# Antibody Design Against a *Trichonephila* DEK C-Terminal Domain-Containing Protein

The target was a DEK C-terminal domain-containing protein from *Trichonephila*, possibly a single domain of it: MYKNALKEDLIRVVEDLDGTVESTDTIAKLKTKIEKSSTFESDPDFVKTLIQNCIDERVSRNEREATLEKQKVELA

The starting antibody Fv, with its heavy chain (HC) and light chain (LC) each numbered sequentially, was: VH: EVQLVESGGGLVQPGGSLRLSCAASGFTFSSYMMVWVRQAPGKGLEWVAFILGKSGFAYYADTMKGRFTISRDNSKNTLYLQMNSLRAEDTAVYYCTRHNYKTQIWDVWGQGTLVTVSS VL: DIQMTQSPSSLSASVGDRVTITCSASSSVSDVYWYQQKPGKSPKPWIYRTSNLESGVPSRFSGSGSGTDFTLTISSLQPEDFATYYCQHHKLGSPTFGQGTKVEIK

A model of the two together, with the target as the first chain:
Amino acid sequence: MYKNALKEDLIRVVEDLDGTVESTDTIAKLKTKIEKSSTFESDPDFVKTLIQNCIDERVSRNEREATLEKQKVELA
Amino acid sequence: EVQLVESGGGLVQPGGSLRLSCAASGFTFSSYMMVWVRQAPGKGLEWVAFILGKSGFAYYADTMKGRFTISRDNSKNTLYLQMNSLRAEDTAVYYCTRHNYKTQIWDVWGQGTLVTVSS
Amino acid sequence: DIQMTQSPSSLSASVGDRVTITCSASSSVSDVYWYQQKPGKSPKPWIYRTSNLESGVPSRFSGSGSGTDFTLTISSLQPEDFATYYCQHHKLGSPTFGQGTKVEIK
């Protein structure tokens, strides 16, 4: 379920599940918060999809930012 | 008080477009998953789409076939439904509603806005 | 893709009768959610997680069931219970309503 997830992805998932994220939360703690959520209890497959959507959006965002940075360097 | 108020319904010809709005007040809008549900005259309730509060990821019923787009503007506490390529079977009252994360029920509903698709 | 089938589609009953509405899922679900809708009004949340009454719902209502078969029961029907009742599931992030059961008072 968490393959290729970074801590930032898990933070976004916890927040979408109406969870509270603390600055001291570890990856292990964030996984526990996800798995104890009412949404996970009701529909664990949806939560798996949400984790993957957070990962995919991060990757897409990073690709856009790299492309934009390359364009800025070429114009300089 | 917690309120949801839909607007933007009306009469439109087949193939036309319409954008519905849902104004939210009395709660922290950005913290809630929001939902569109429709009801054709004399028929049952049909889920249309929902959108997550923080990420903004959107999910749609298969029957939409990519014609409808749910969105939100958290700075304006407003939920939207963009409807394109409208058909007669899209004629319905459209409700916005709020998902309760503790109970998982949709606990607050607007009064609805009527969309009529007719030649 | 889970279909929800309610039975009966409509019924007429007398004040004081015991009324039972069933909701059958095409495959197993964790819980169902019930909504009450009166003519010309928005749906109201009624029963969550199969058996828990929403605030303000009279104690004559109850919900039960598991797996594929769920019920809403009114122990002693009152005139204000005239409405259409919808069941709903939330599985695979694809919520689906039953077709509704219309309850009329005779």

All structures and binding outcomes described here were computed rather than measured.

## The heavy-chain loops and the light-chain flank

The first trial swapped HC Tyr59→Val in CDR-H2, and predicted affinity fell sharply. The tyrosine had rested against target Phe46 and hydrogen-bonded to target Asn53. Valine, short and without a hydroxyl, only grazed Phe46, and HC Phe57 lost its contact with target Cys54. The position probably needed tyrosine's reach.

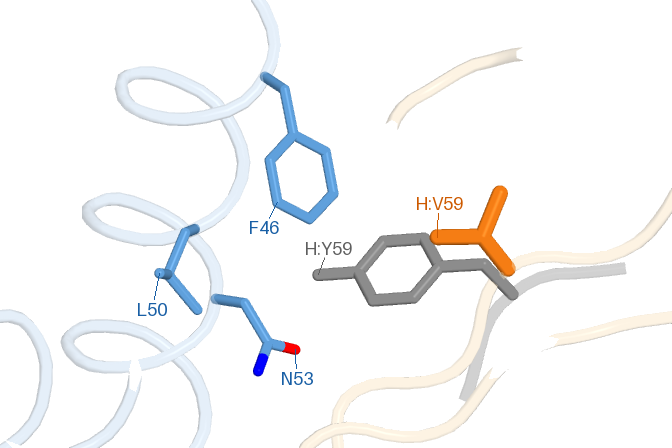
HC Tyr59→Val beside target Phe46, Leu50 and Asn53, with the old side chain gray, the new one orange and target residues blue. The close-ups each come from a single predicted structure, whose polar contacts are dashed; the text counts only contacts that most of the models share.

The second trial combined HC Ser55→Gln, HC Tyr101→Leu and LC Ser30→Gln, and came out ahead in the prediction. In CDR-H2, Gln55 kept the backbone hydrogen bond to target Asp16, gave up serine's side-chain bond, and extended to target Arg12. In CDR-H3, Leu101 lost tyrosine's hold on Asp16 but stayed against target Leu17 and Asp18. In CDR-L1, where serine had hardly reached the target, Gln30 bonded to the backbone of Glu41 and touched Ser42. The longer glutamines may have helped, although no swap was tested alone. All three entered the baseline, the best design so far.

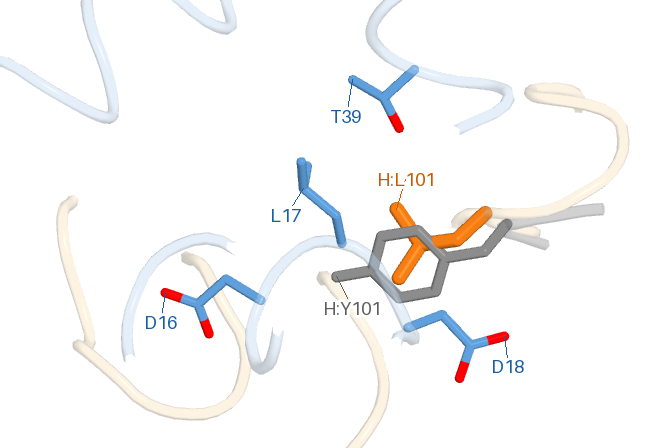
HC Tyr101→Leu with target Asp16, Leu17, Asp18 and Thr39.

With HC Met33→Leu in CDR-H1, predicted affinity stayed about level. Neither side chain made steady contact with the target, which may explain why the exchange mattered little. Methionine was retained.

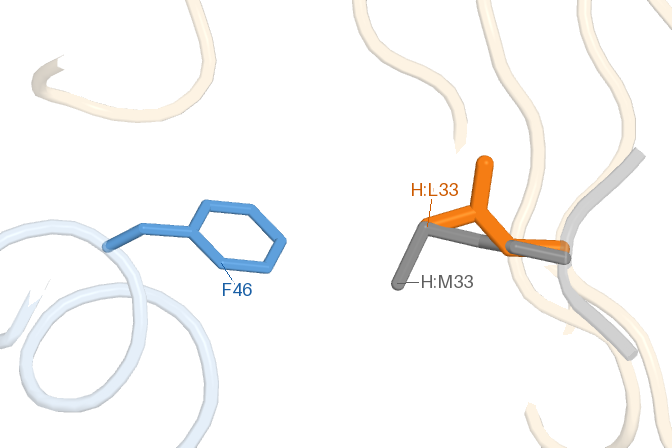
HC Met33→Leu near target Phe46.

LC Leu92→Ile in CDR-L3 likewise left the modelled interaction essentially unchanged. Both isomers lay against target Asp45 and hydrogen-bonded to target Asp43 through the backbone, a bond that need not depend on side-chain branching. The baseline kept leucine.

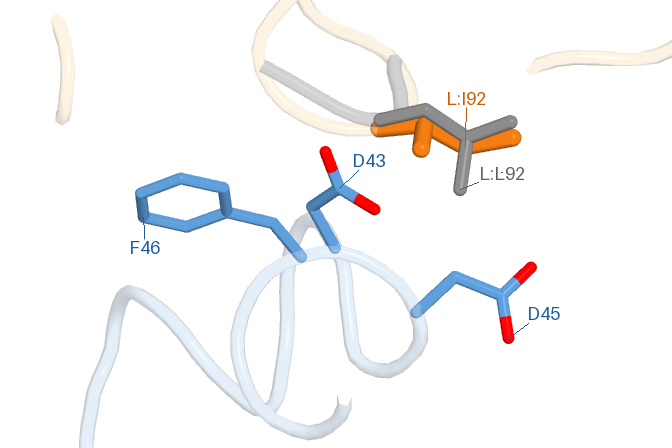
LC Leu92→Ile with target Asp43, Asp45 and Phe46.

## The helical face and the surface around target Ser42

After HC Phe57→Leu in CDR-H2, the modelled interaction became much weaker. The phenyl ring had covered target Leu50, Asn53, Cys54 and Glu57, whereas leucine reached only Asn53. Hydrophobicity alone was apparently insufficient without a broad, flat side chain, and Phe57 stayed.

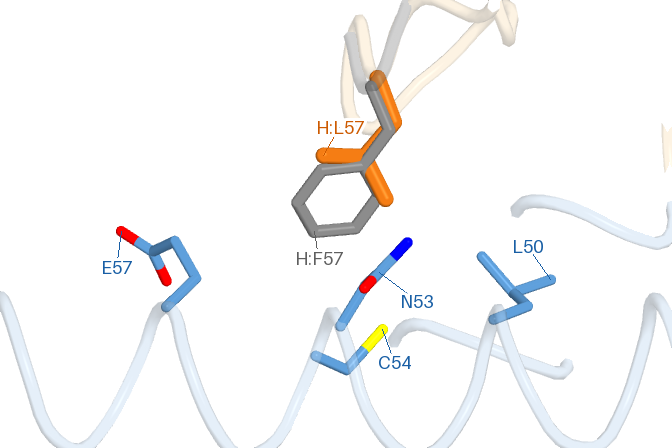
HC Phe57→Leu against target Leu50, Asn53, Cys54 and Glu57.

A trial of HC Tyr59→His, LC Gln30→Asp and LC Arg49→Lys was far inferior by the score. His59 kept neither of tyrosine's contacts, with target Phe46 and Asn53. Asp30 lost the bond to the backbone of target Glu41 and left a negative charge near that acidic stretch. Lys49, in CDR-L2, preserved arginine's hydrogen bond to target Ser38 and added a salt bridge to Glu41. The loss at position 59 echoed the valine result, but its share could not be separated. None of these swaps was kept.

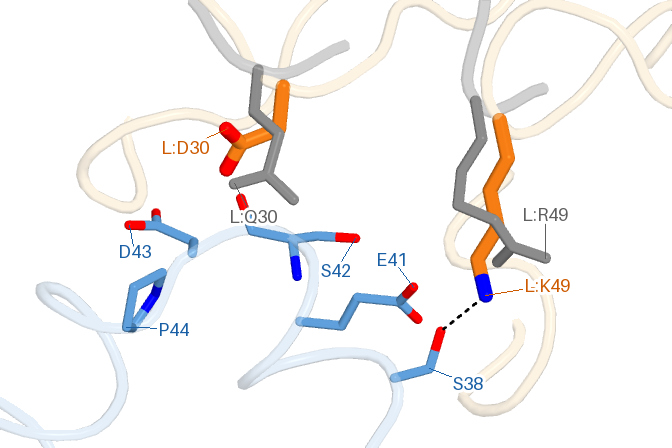
LC Gln30→Asp and Arg49→Lys with target Ser38, Glu41, Ser42, Asp43 and Pro44.

Predicted affinity fell with HC Gln104→Gly in CDR-H3. Glutamine had hydrogen-bonded to target Thr39 and lain against Thr39 and Ser42. Glycine merely brushed Ser42 and Asp43, and the antibody adopted a different pose, suggesting that the side chain had helped to orient it. The baseline was unchanged.

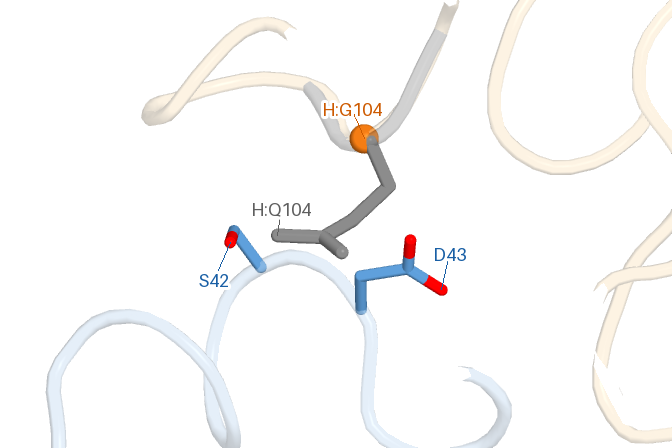
HC Gln104→Gly near target Ser42 and Asp43, with the old binder laid onto the new pose.

## CDR-H2 and the third loop of each chain

HC Leu52→His came out far behind in the prediction and was dropped. Leucine had sat against target Asp16 and Leu50, but with histidine the complex could not be placed reliably. A rigid ring may have fitted poorly there, though no contacts were available to confirm this.

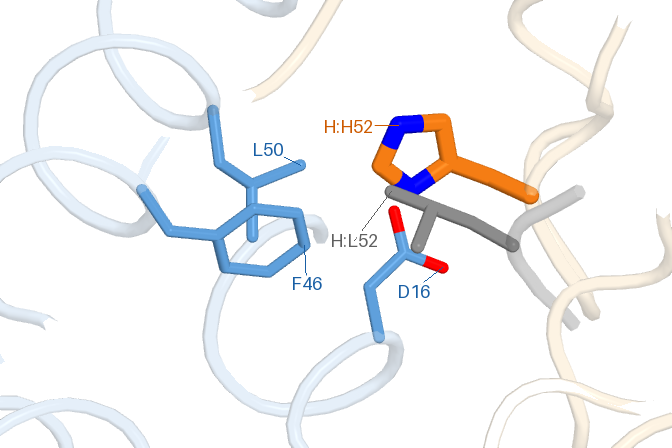
HC Leu52→His with target Asp16, Phe46 and Leu50.

The modelled interaction grew stronger with LC Gly93→Leu in CDR-L3. Glycine had only skimmed target Asp43 and Phe46, while leucine settled onto Phe46 and Thr49, plausibly burying exposed nonpolar surface. HC Met33 now also met Phe46, LC His90 bonded to the backbone of target Ser42, and LC Lys91 touched Asp43, although LC Leu92 left target Asp45. Leu93 joined the baseline.

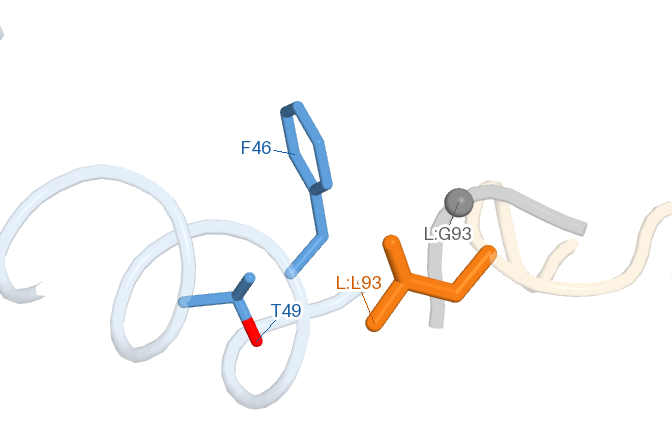
LC Gly93→Leu against target Phe46 and Thr49.

HC Gln104→Glu proved inferior by the score. Glutamate touched target Ser38 but lost glutamine's contacts with Thr39 and Ser42, and LC His90 and Lys91 lost their newly gained contacts. Glutamate has nearly the same shape, but its side chain lacks a hydrogen-bond donor and brings negative charge to an already acidic surface. Together with the glycine trial, this suggested a preference for the neutral amide, which remained.

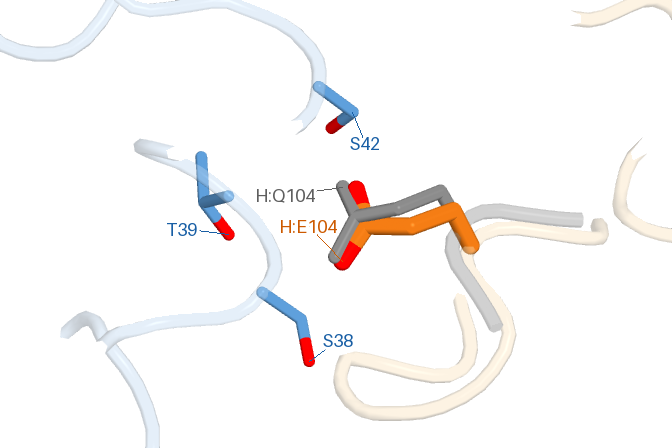
HC Gln104→Glu with target Ser38, Thr39 and Ser42.

When HC Gln55→Gly, LC His90→Ser and LC Leu92→Pro were tried together, predicted affinity fell steeply. Gly55 made backbone bonds to target Arg12 and Asp16 but lacked glutamine's side-chain bonding and packing. Ser90 lost the bond to target Ser42. Pro92 still touched target Asp43 and Phe46, but proline has no backbone NH, and the bond to Asp43 disappeared. LC Leu93 also slipped off target Thr49. Any of these losses could have contributed, and the set was discarded.

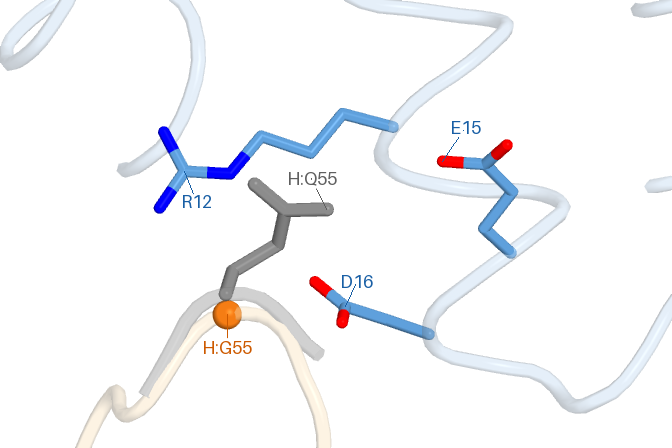
HC Gln55→Gly with target Arg12, Glu15 and Asp16.

The combination of HC Leu52→Ile, LC Leu92→Ile and LC Leu93→His also finished far behind in the prediction and was not adopted. Ile52 kept leucine's contacts and added target Phe46, although HC Gln55 lost bonds to target Arg12 and Asp16. Ile92 behaved like leucine, as it had before. His93 no longer held target Phe46 or Thr49. Suspicion therefore fell on positions 93 and 52, without isolating either.

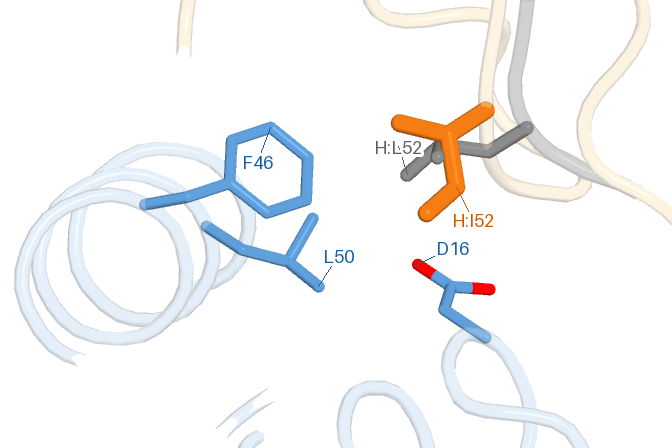
HC Leu52→Ile with target Asp16, Phe46 and Leu50.

## The surroundings of target Asp16

Predicted affinity rose with HC Leu52→Thr. Threonine gave up leucine's contact with target Leu50 but stayed against Asp16 and hydrogen-bonded to it, while HC Gln55 gained a bond to target Glu15. A compact hydroxyl-bearing residue seemed to suit the carboxylate well enough to outweigh contacts lost around target Ser42 and Asp43. Thr52 was carried into the baseline.

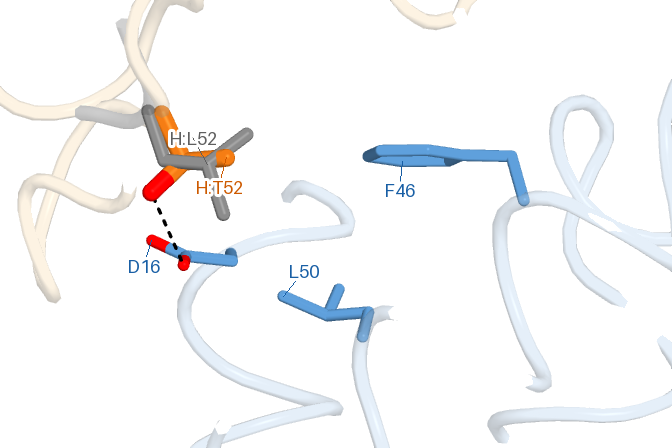
HC Leu52→Thr with target Asp16, Phe46 and Leu50.

With HC Lys54→Asn, LC Lys91→Asn and LC Leu92→Arg, the modelled interaction weakened. Asn54 retained lysine's contacts with target Glu15 and Asp16 and added a bond to the Glu15 backbone. Asn91, however, lost the salt bridge that lysine made with target Asp45 in this baseline, and Arg92 lost both the backbone bond to target Asp43 and the packing on Phe46. The CDR-L3 swaps were the likelier cause, but all three were set aside.

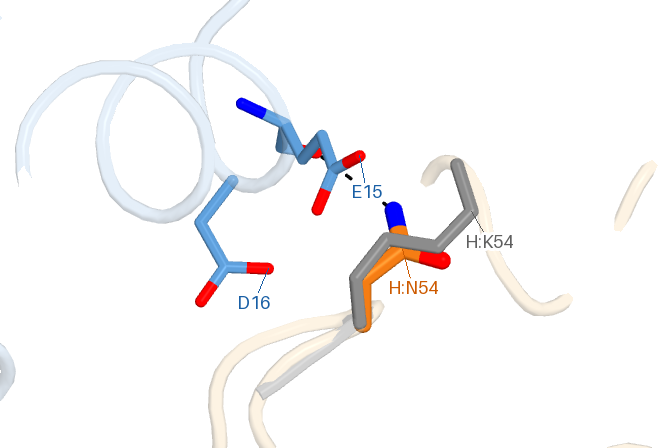
HC Lys54→Asn with target Glu15 and Asp16.

HC Thr52→Lys was markedly inferior by the score, and threonine stayed. In place of threonine's bond to target Asp16, the prediction offered no dependable binding arrangement. Although lysine could in principle pair with aspartate, this result and the histidine trial suggested that the site had little room for long or ring-bearing side chains.

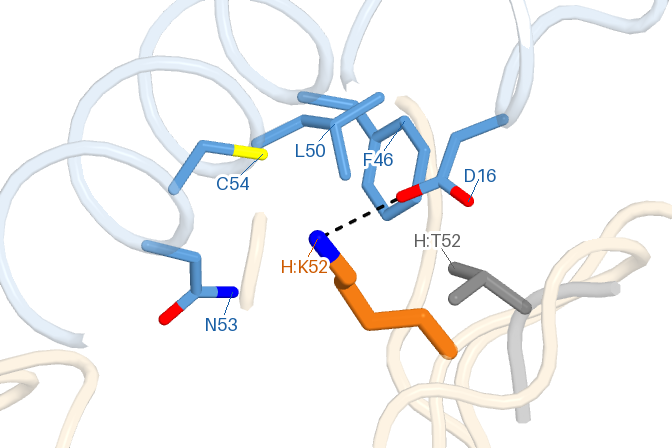
HC Thr52→Lys with target Asp16, Phe46, Leu50, Asn53 and Cys54.

## The resulting interface

The best design overall carried HC Leu52→Thr, Ser55→Gln and Tyr101→Leu, with LC Ser30→Gln and Gly93→Leu. It came out far ahead of the starting antibody in the prediction, and its interface was modelled with confidence.

Its sequence was: VH: EVQLVESGGGLVQPGGSLRLSCAASGFTFSSYMMVWVRQAPGKGLEWVAFITGKQGFAYYADTMKGRFTISRDNSKNTLYLQMNSLRAEDTAVYYCTRHNLKTQIWDVWGQGTLVTVSS VL: DIQMTQSPSSLSASVGDRVTITCSASSSVQDVYWYQQKPGKSPKPWIYRTSNLESGVPSRFSGSGSGTDFTLTISSLQPEDFATYYCQHHKLLSPTFGQGTKVEIK

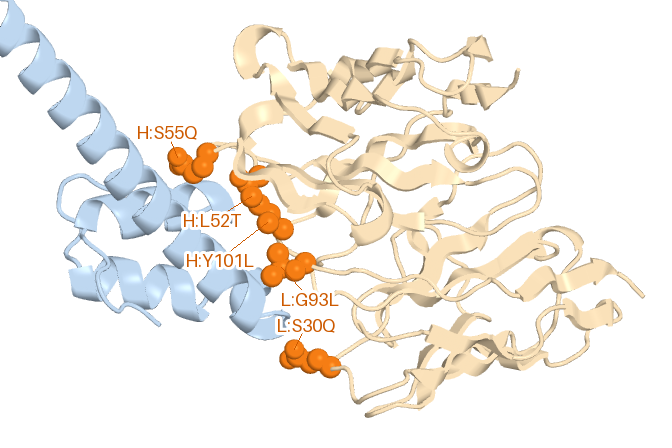
The final complex, with the target pale blue, the binder pale orange and side chains that differ from the start as orange spheres.

The predictions favored broad coverage of the target helix from Phe46 to Glu57. Phe46 was surrounded by HC Met33, Phe50 and Tyr59 and by LC Leu92 and Leu93. Single swaps supported a large aromatic side chain at HC 57, a tyrosine able to reach target Asn53 at HC 59, and a leucine at LC 93.

Elsewhere they favored well-placed hydrogen bonds, notably threonine at HC 52 for target Asp16 and glutamine at HC 104 for target Ser38 and Thr39. Glutamines at HC 55 and LC 30, lysine at LC 91 facing target Asp45, and the backbone bond from LC 92 to target Asp43 had support only from combined trials.

The changes to avoid, by these predictions, were smaller aliphatic side chains at HC 57 or 59, histidine or lysine at HC 52, and glycine or glutamate at HC 104.